Researcher: The target is a winged helix-turn-helix transcriptional regulator from Halobacteria, possibly just one domain of it: MVSEDVRKLVGRKRTLEILELLSEQGTLNYSEIEDTINSSSETISTALKLLVSHGLVQRIEQSSRNVQYESTESGKRFLDTLEEIERILSD

The starting nanobody, numbered sequentially along its chain, is: QVQLVESGGGLVQAEGSLRLSCLVSGDVRLGNTMGWYRQAPGKQREFVARIALLLGIKYADSVRGRFTISKDNSKKTLYLQMGSLQPEDTAVYYCRLPWRDTYWGQGTQVTVSS

Structure prediction before any mutation:
């Protein structure tokens, strides 16, 4: 059975878009994510917290003024699995 | 050991068309995001087009409306259909796959004569 956490992850478009962006671009700070993802800062912040809490994104605090985000290996695998599911549906 | 091999380049007259192909080989699923970049002599490599699962398709402004990116998962191939070609499009075109590490192809030369 699909867990509620999995349902929240796959059911939130902005969460998946942020994960894809980080996998595509590498390490980004919040402003760089916000410039690309057309959404409120509350939505982006909530999505980042969700991604970090599940280990799909890691938050890198290099200093109090320099916080960056990047996808983890688990995050990249999550996206690869989603793409495989999409291939099944469009086959 | 992922390899990307571009083909389909060549010499074409202005206003002509070409279709570039990028064959992905190795033990990898065709990635969520793939793209085309180009490099003219003496210039930096520049973005042309990208196709992504969720973020969708993006084109550089200079090619919007003239180029179409697509992919065929069954053939593990990325395409770039180039129309209304101009001499400014002359460059080596590279395929990119940012899967785990970023992979680049060897490039294929496109030359557009006036």
């Amino acid at each position: 059975m699909v867990s509620e956490d999995v349902r929240k992850l796959v059911g939130r478009k902005r969460t998946l878009e942020i994960l894809e962006l980080l996998s595509e671009q590498g390490t980004l700070n919040y402003s760089e994510i916000e410039d690309t993802i057309n959404s409120s800062s509350e939505t982006i912040s909530t999505a980042l917290k969700l991604l970090v809490s599940h280990g799909l994104v890691q938050r890198i605090e290099q200093s109090s003024r320099n916080v960056q985000y990047e996808s983890t290996e688990s995050g990249k695998r999550f996206l690869d699995t989603l793409e495989e599911i999409e291939r099944i549906l469009s086959d | 050991q992922v390899q990307l091999v571009e083909s389909g380049g060549g010499l074409v007259q202005a206003e002509g068309s070409l279709r570039l192909s990028c064959l992905v080989s190795g033990d990898v699923r065709l990635g969520n995001t793939m793209g085309w970049y180009r490099q003219a002599p003496g210039k930096q490599r520049e973005f042309v087009a990208r196709i992504a699962l969720l973020l969708g398709i993006k084109y550089a402004d200079s090619v919007r409306g003239r180029f179409t990116i697509s992919k065929d998962n069954s053939k593990k191939t990325l395409y770039l259909q180039m129309g209304s070609l101009q001499p400014e499009d002359t460059a080596v075109y590279y395929c990119r796959l940012p899967w785990r590490d970023t992979y680049w192809g060897q490039g294929t030369q496109v030359t557009v004569s006036s």

Modeller: Every structure and binding outcome here is computed, and none is measured.

Researcher: The first variant changes the nanobody's N to Y at position 32, L to Y at 54 and W to Y at 99. What happens?

Modeller: The set is predicted to be beneficial and becomes the working design. The start has no reliable placement on the target. Now Y32 in CDR1 and Y99 in CDR3 hydrogen-bond to target D80. In CDR2, Y54 lies against target L16, E17, E20 and L79, hydrogen-bonding to E86 and, through the backbone, to E20. Tyrosine plausibly suits this acidic surface by combining a broad ring with a hydrogen-bond donor.

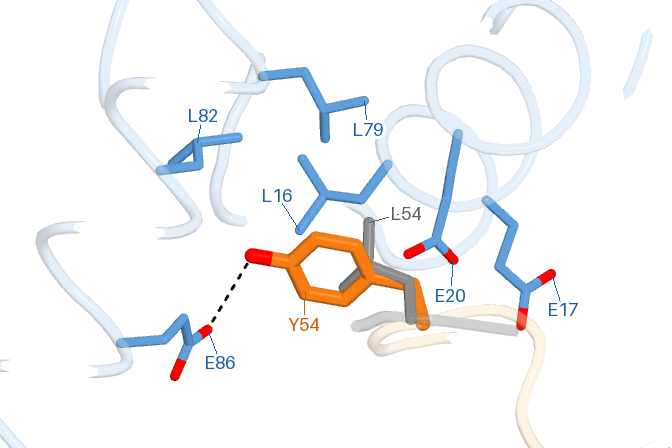
L to Y at position 54 beside target L16, E17, E20, L79 and E86, with the old side chain gray, the new one orange and target residues blue. Dashes in these pictures mark polar contacts in a single prediction; the text follows the consensus of the predictions, so the two can differ.

Researcher: What about L to V at position 30 with Y to D at 32?

Modeller: The pair is predicted to be deleterious, leaving the placement uncertain. Binder L30 has no steady contact, but Y32 touches target D80 and E83, which would probably repel an aspartate.

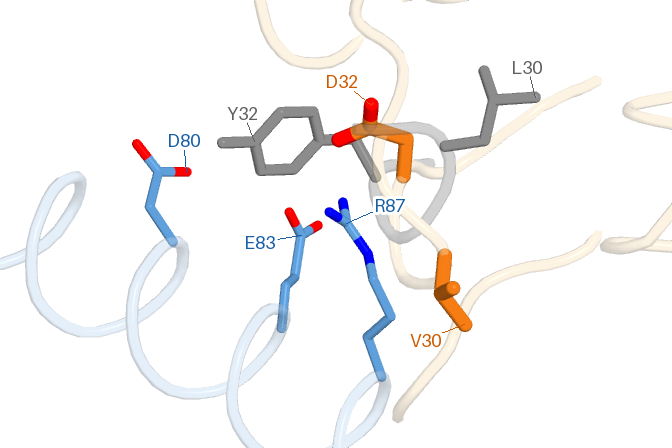
Y to D at position 32 and L to V at 30, near target D80, E83 and R87.

Researcher: And R to P at position 29 with Y to F at 54?

Modeller: These replacements are predicted to be deleterious. Binder R29's salt bridge to target E84 gives way to a proline grazing E83. F54 keeps the ring contacts and adds target L82, but cannot hydrogen-bond to E86. Binder Y99 also loses its packing against D80. Either replacement could be responsible.

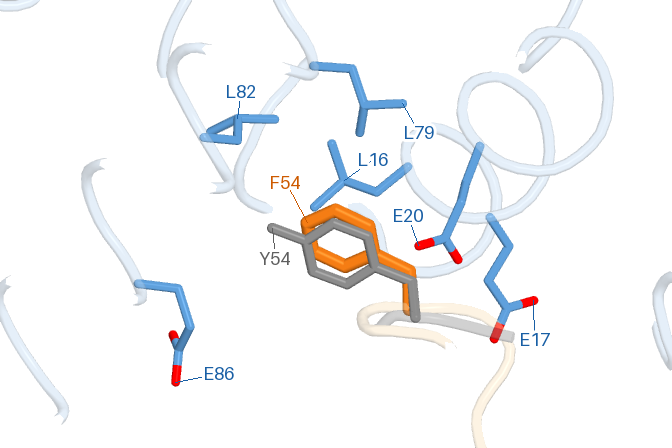
Y to F at position 54, among target L16, E17, E20, L79, L82 and E86.

Researcher: How does L to R at position 53 fare with P to I at 98?

Modeller: The prediction is beneficial, so both enter the working design. Binder R53 keeps leucine's backbone hydrogen bond to target E20 and turns simple contact with E83 into a salt bridge, a likely gain among glutamates. I98 touches target E24, as proline does. The gain comes despite binder Y54 losing target L79 and E86, and binder R100 losing a salt bridge to E73.

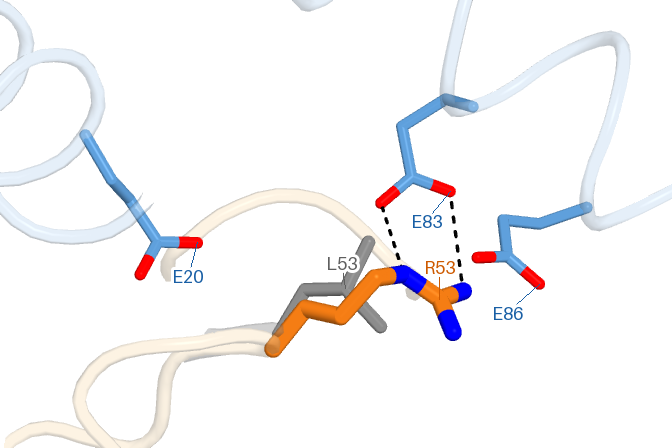
L to R at position 53, near target E20, E83 and E86.

Researcher: Next come Y to Q at position 32, R to N at 50, L to T at 55 and Y to F at 99.

Modeller: That combination is predicted to be strongly deleterious, with no dependable binding position. It removes binder R50's salt bridge to target E24, Y32's ring against D80 and E83, and L55's bulk against E17, E20 and L21. The losses cannot be separated.

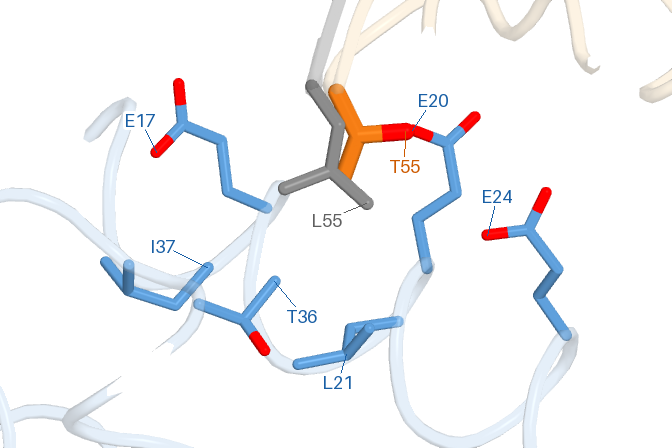
L to T at position 55, near target E17, E20, L21 and E24.

Researcher: What of Y to N at position 54 and L to K at 55?

Modeller: A strongly deleterious effect is predicted, and the docking becomes unreliable. The original pair covers target L16, L21 and the neighbouring glutamates. Polar replacements may cover those leucines poorly, even with lysine's complementary charge.

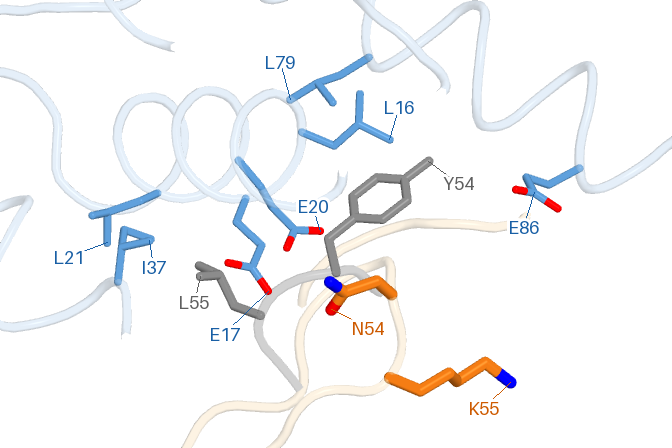
Y to N at position 54 and L to K at 55, overlaid on the working design's pose near target L16, E17, E20 and L21.

Researcher: Suppose R goes to S at position 29, and R to G at 100?

Modeller: This is predicted to be beneficial, and the working design takes both. Binder S29 still touches target R87, without arginine's like charge. R100 only brushes target D80, whereas G100 forms a backbone hydrogen bond to it. Binder Y32 also reaches target S23. Less repulsion and a closer backbone approach may both help.

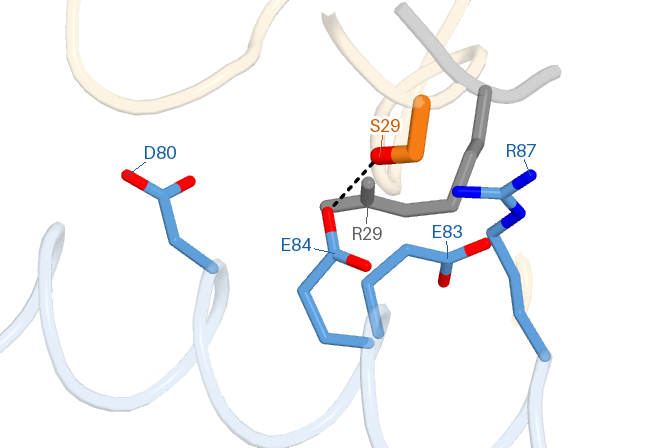
R to S at position 29, near target E83, E84 and R87.

Researcher: And L to S at position 55 with Y to G at 99?

Modeller: Together they are predicted to be strongly deleterious. Binder S55 adds a hydrogen bond to target E20 but loses leucine's packing against E20 and L21. G99 gives up tyrosine's hold on target E84 and hardly reaches D80. New polar contacts elsewhere, including a salt bridge from binder D27 to target R87, apparently cannot make up for the lost surface.

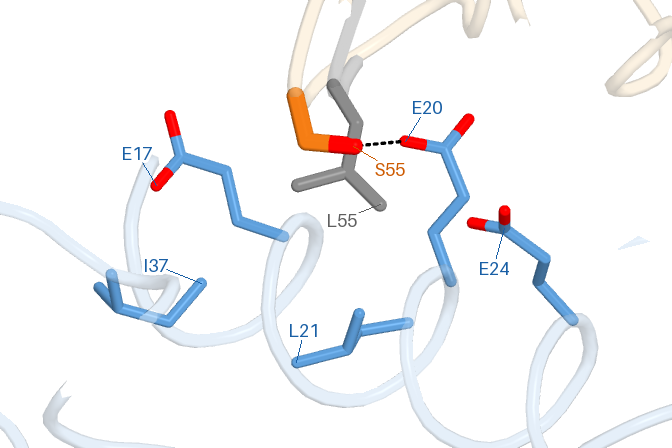
L to S at position 55, near target E17, E20 and L21.

Researcher: What follows from S to N at position 29, R to Y at 53, I to W at 98 and G to E at 100?

Modeller: The predicted result is strongly deleterious, with no trustworthy pose. Binder Y53 cannot keep the salt bridge to target E83, and E100 puts an acid where glycine meets target D80. W98 might also crowd target E24, but no single cause is established.

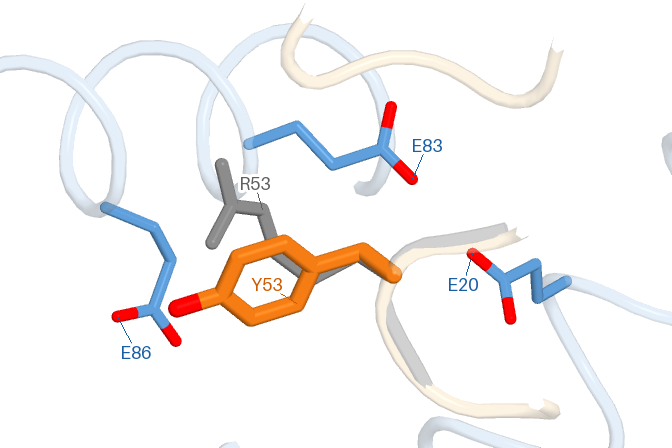
R to Y at position 53, near target E20, E83 and E86.

Researcher: How about S to Y at position 29 and Y to K at 54?

Modeller: These are predicted to be strongly deleterious, and the placement is unresolved. Lysine may be a poor substitute for the ring lying against target L16, E17 and E20, while tyrosine adds bulk beside target R87.

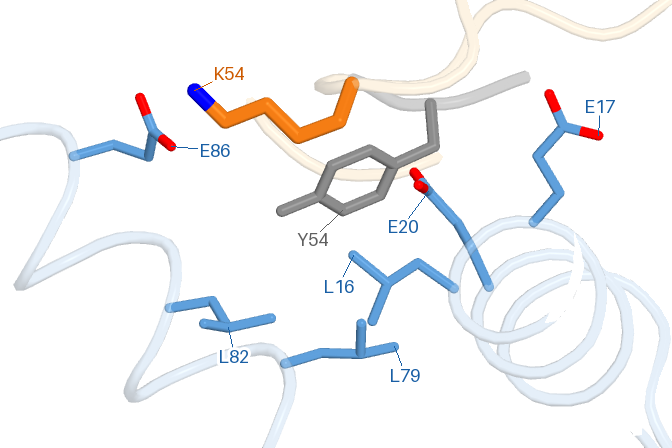
Y to K at position 54, near target L16, E17, E20 and L79.

Researcher: Take Y to W at position 32 with L to F at 55.

Modeller: The variant is predicted to be strongly deleterious, with no clear docking. Binder Y32 sits against target S23, L79 and D80, and L55 against E17, E20 and L21. Larger rings may not fit one or both sites.

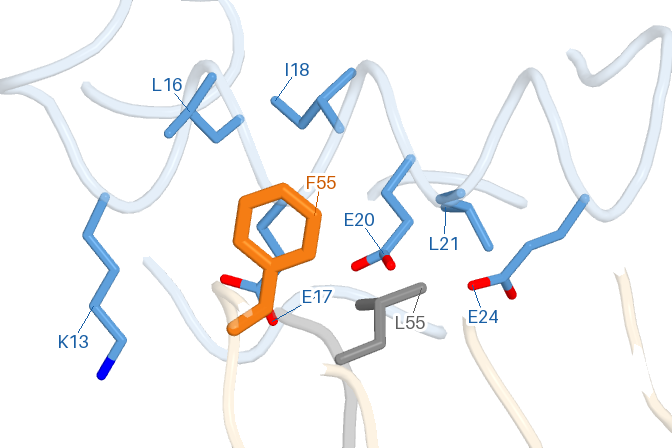
L to F at position 55, near target E17, E20 and L21.

Researcher: And Y to V at position 54 with Y to F at 99?

Modeller: The prediction is strongly deleterious, again without a reliable placement. Valine has less reach toward target L16, E17 and E20, and phenylalanine lacks the hydroxyl likely behind binder Y99's bond to target E84. Either could matter.

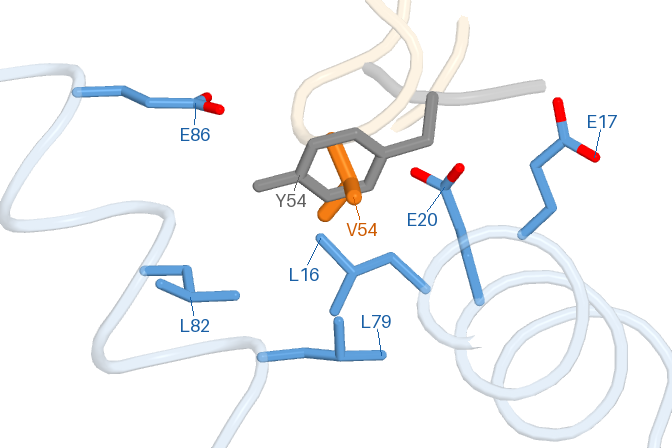
Y to V at position 54, near target L16, E17 and E20.

Researcher: What do R to L at position 53 and R to V at 96 do?

Modeller: They are predicted to be strongly deleterious. Binder L53 keeps the backbone bond to target E20 but forfeits the E83 salt bridge. V96 loses arginine's hydrogen bond to the backbone of target E24, and binder Y32 loses its packing against S23, L79 and D80. Removing positive charge probably hurts on so acidic a face.

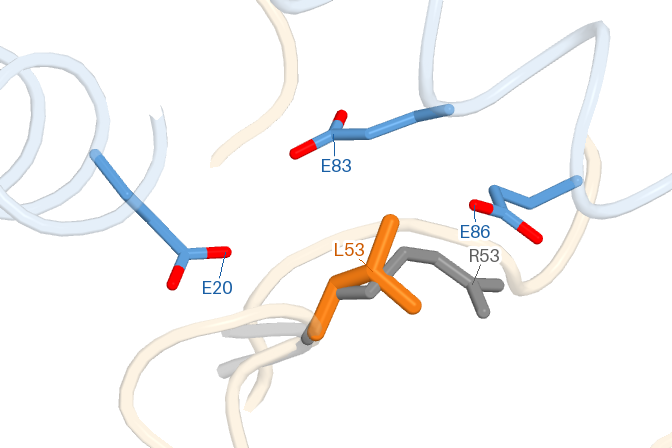
R to L at position 53, near target E20, E83 and E86.

Researcher: Consider L to R at position 55, I to R at 98 and Y to K at 99.

Modeller: This set is predicted to be strongly deleterious. Binder R55 keeps leucine's contacts and adds salt bridges to target E20 and E24, while R98 merely touches E24. But K99 loses tyrosine's hold on target E84, the pose shifts, and binder Y32 and R50 lose packing. Extra charge seems unable to replace fit.

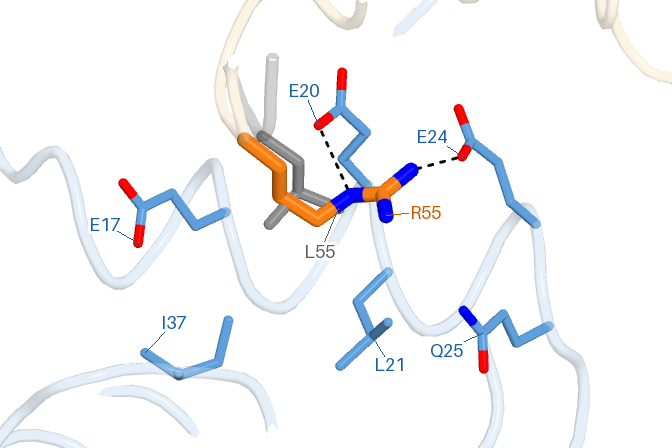
L to R at position 55, near target E17, E20, L21 and E24.

Researcher: What about T to H at position 33 and R to N at 53?

Modeller: The effect is predicted to be deleterious. Binder H33 adds a hydrogen bond to target E24, and Y32 and Y54 gain packing. However, N53 trades the salt bridge to target E83 for a hydrogen bond and loses E86, which may outweigh those gains.

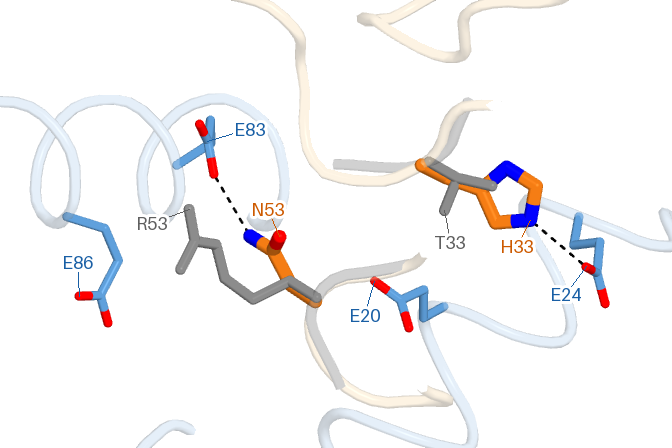
R to N at position 53 and T to H at 33, near target E20, E24, E83 and E86.

Researcher: And V to A at position 28, T to V at 33, M to V at 34 and D to G at 101?

Modeller: The group is predicted to be beneficial and joins the working design. Binder V33 keeps threonine's contact with target E24 and adds E20. Binder Y32 exchanges target S23 for E20, and Y54 regains L79. Positions 28, 34 and 101 have no steady target contact before or after, so contacts do not explain any part they play.

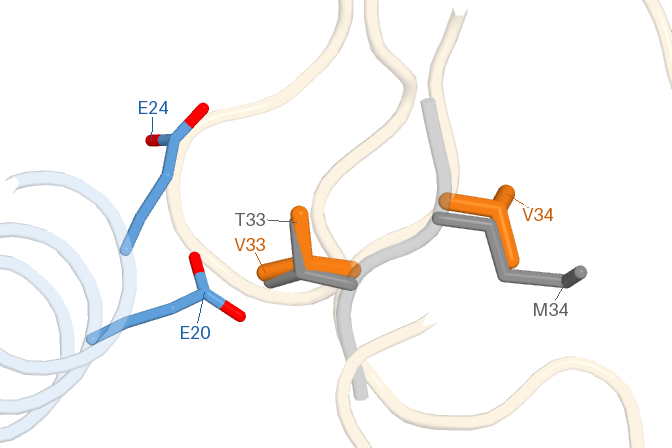
T to V at position 33 and M to V at 34, with target E20 and E24.

Researcher: How do S to D at position 29, Y to T at 32 and R to K at 50 compare?

Modeller: They are predicted to be strongly deleterious. Binder D29 gains a salt bridge to target R87, and K50 preserves the one to E24. Yet T32 touches only target E20, losing L79, D80 and E83, while binder Y99 loses E83 and E84. The missing ring is a plausible cause.

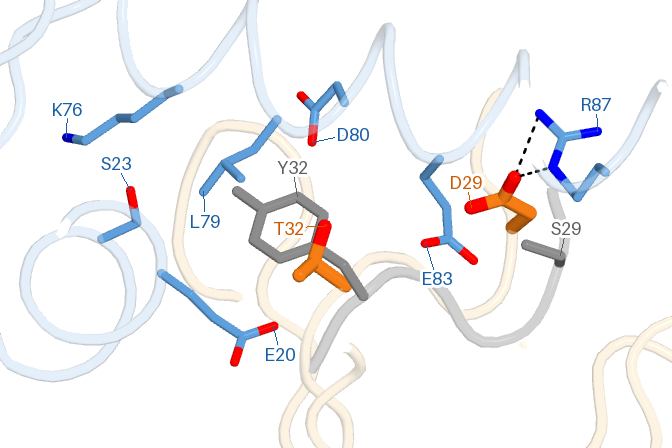
Y to T at position 32 and S to D at 29, near target E20, L79, D80, E83 and R87.

Researcher: Which design comes out best overall?

Modeller: The working design that gained A28, V33, V34 and G101 has a confidently modelled interface and is predicted to bind far better than the start: QVQLVESGGGLVQAEGSLRLSCLVSGDASLGYVVGWYRQAPGKQREFVARIARYLGIKYADSVRGRFTISKDNSKKTLYLQMGSLQPEDTAVYYCRLIYGGTYWGQGTQVTVSS

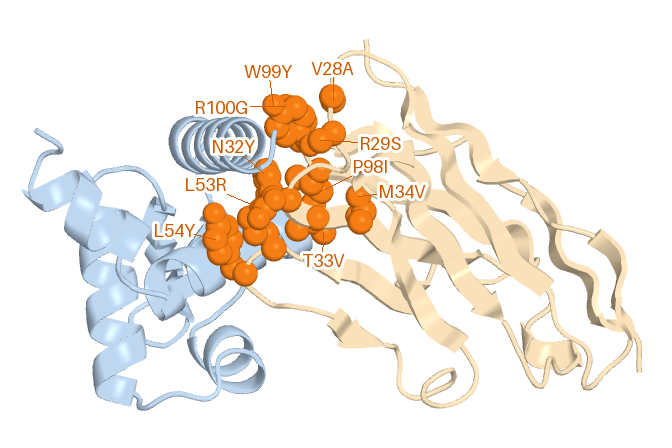
The final complex, with the target pale blue, the binder pale orange and side chains differing from the start as orange spheres.

Researcher: What does this target want from a binder?

Modeller: The predictions favor close-fitting rings and well-placed arginines on its acidic helices, though every variant combines replacements, so individual preferences are inferred.

Tyrosine suits binder position 32 against target L79, D80 and E83, position 54 against L16 and L79, and position 99 against D80 and E84. Leucine at 55 covers target L21, and the backbone at 53 to 55 hydrogen-bonds to target E20. Binder R53 pairs with target E83 and E86, while R50 and R96 engage target E24, which V33 and I98 also touch. Small residues suit 29 and 100, with serine beside target R87 and glycine bonding to D80.

The predictions argue against acids facing target D80, shrinking the tyrosines, bulkier rings at 32 and 55 together, and trading snug packing for extra charge.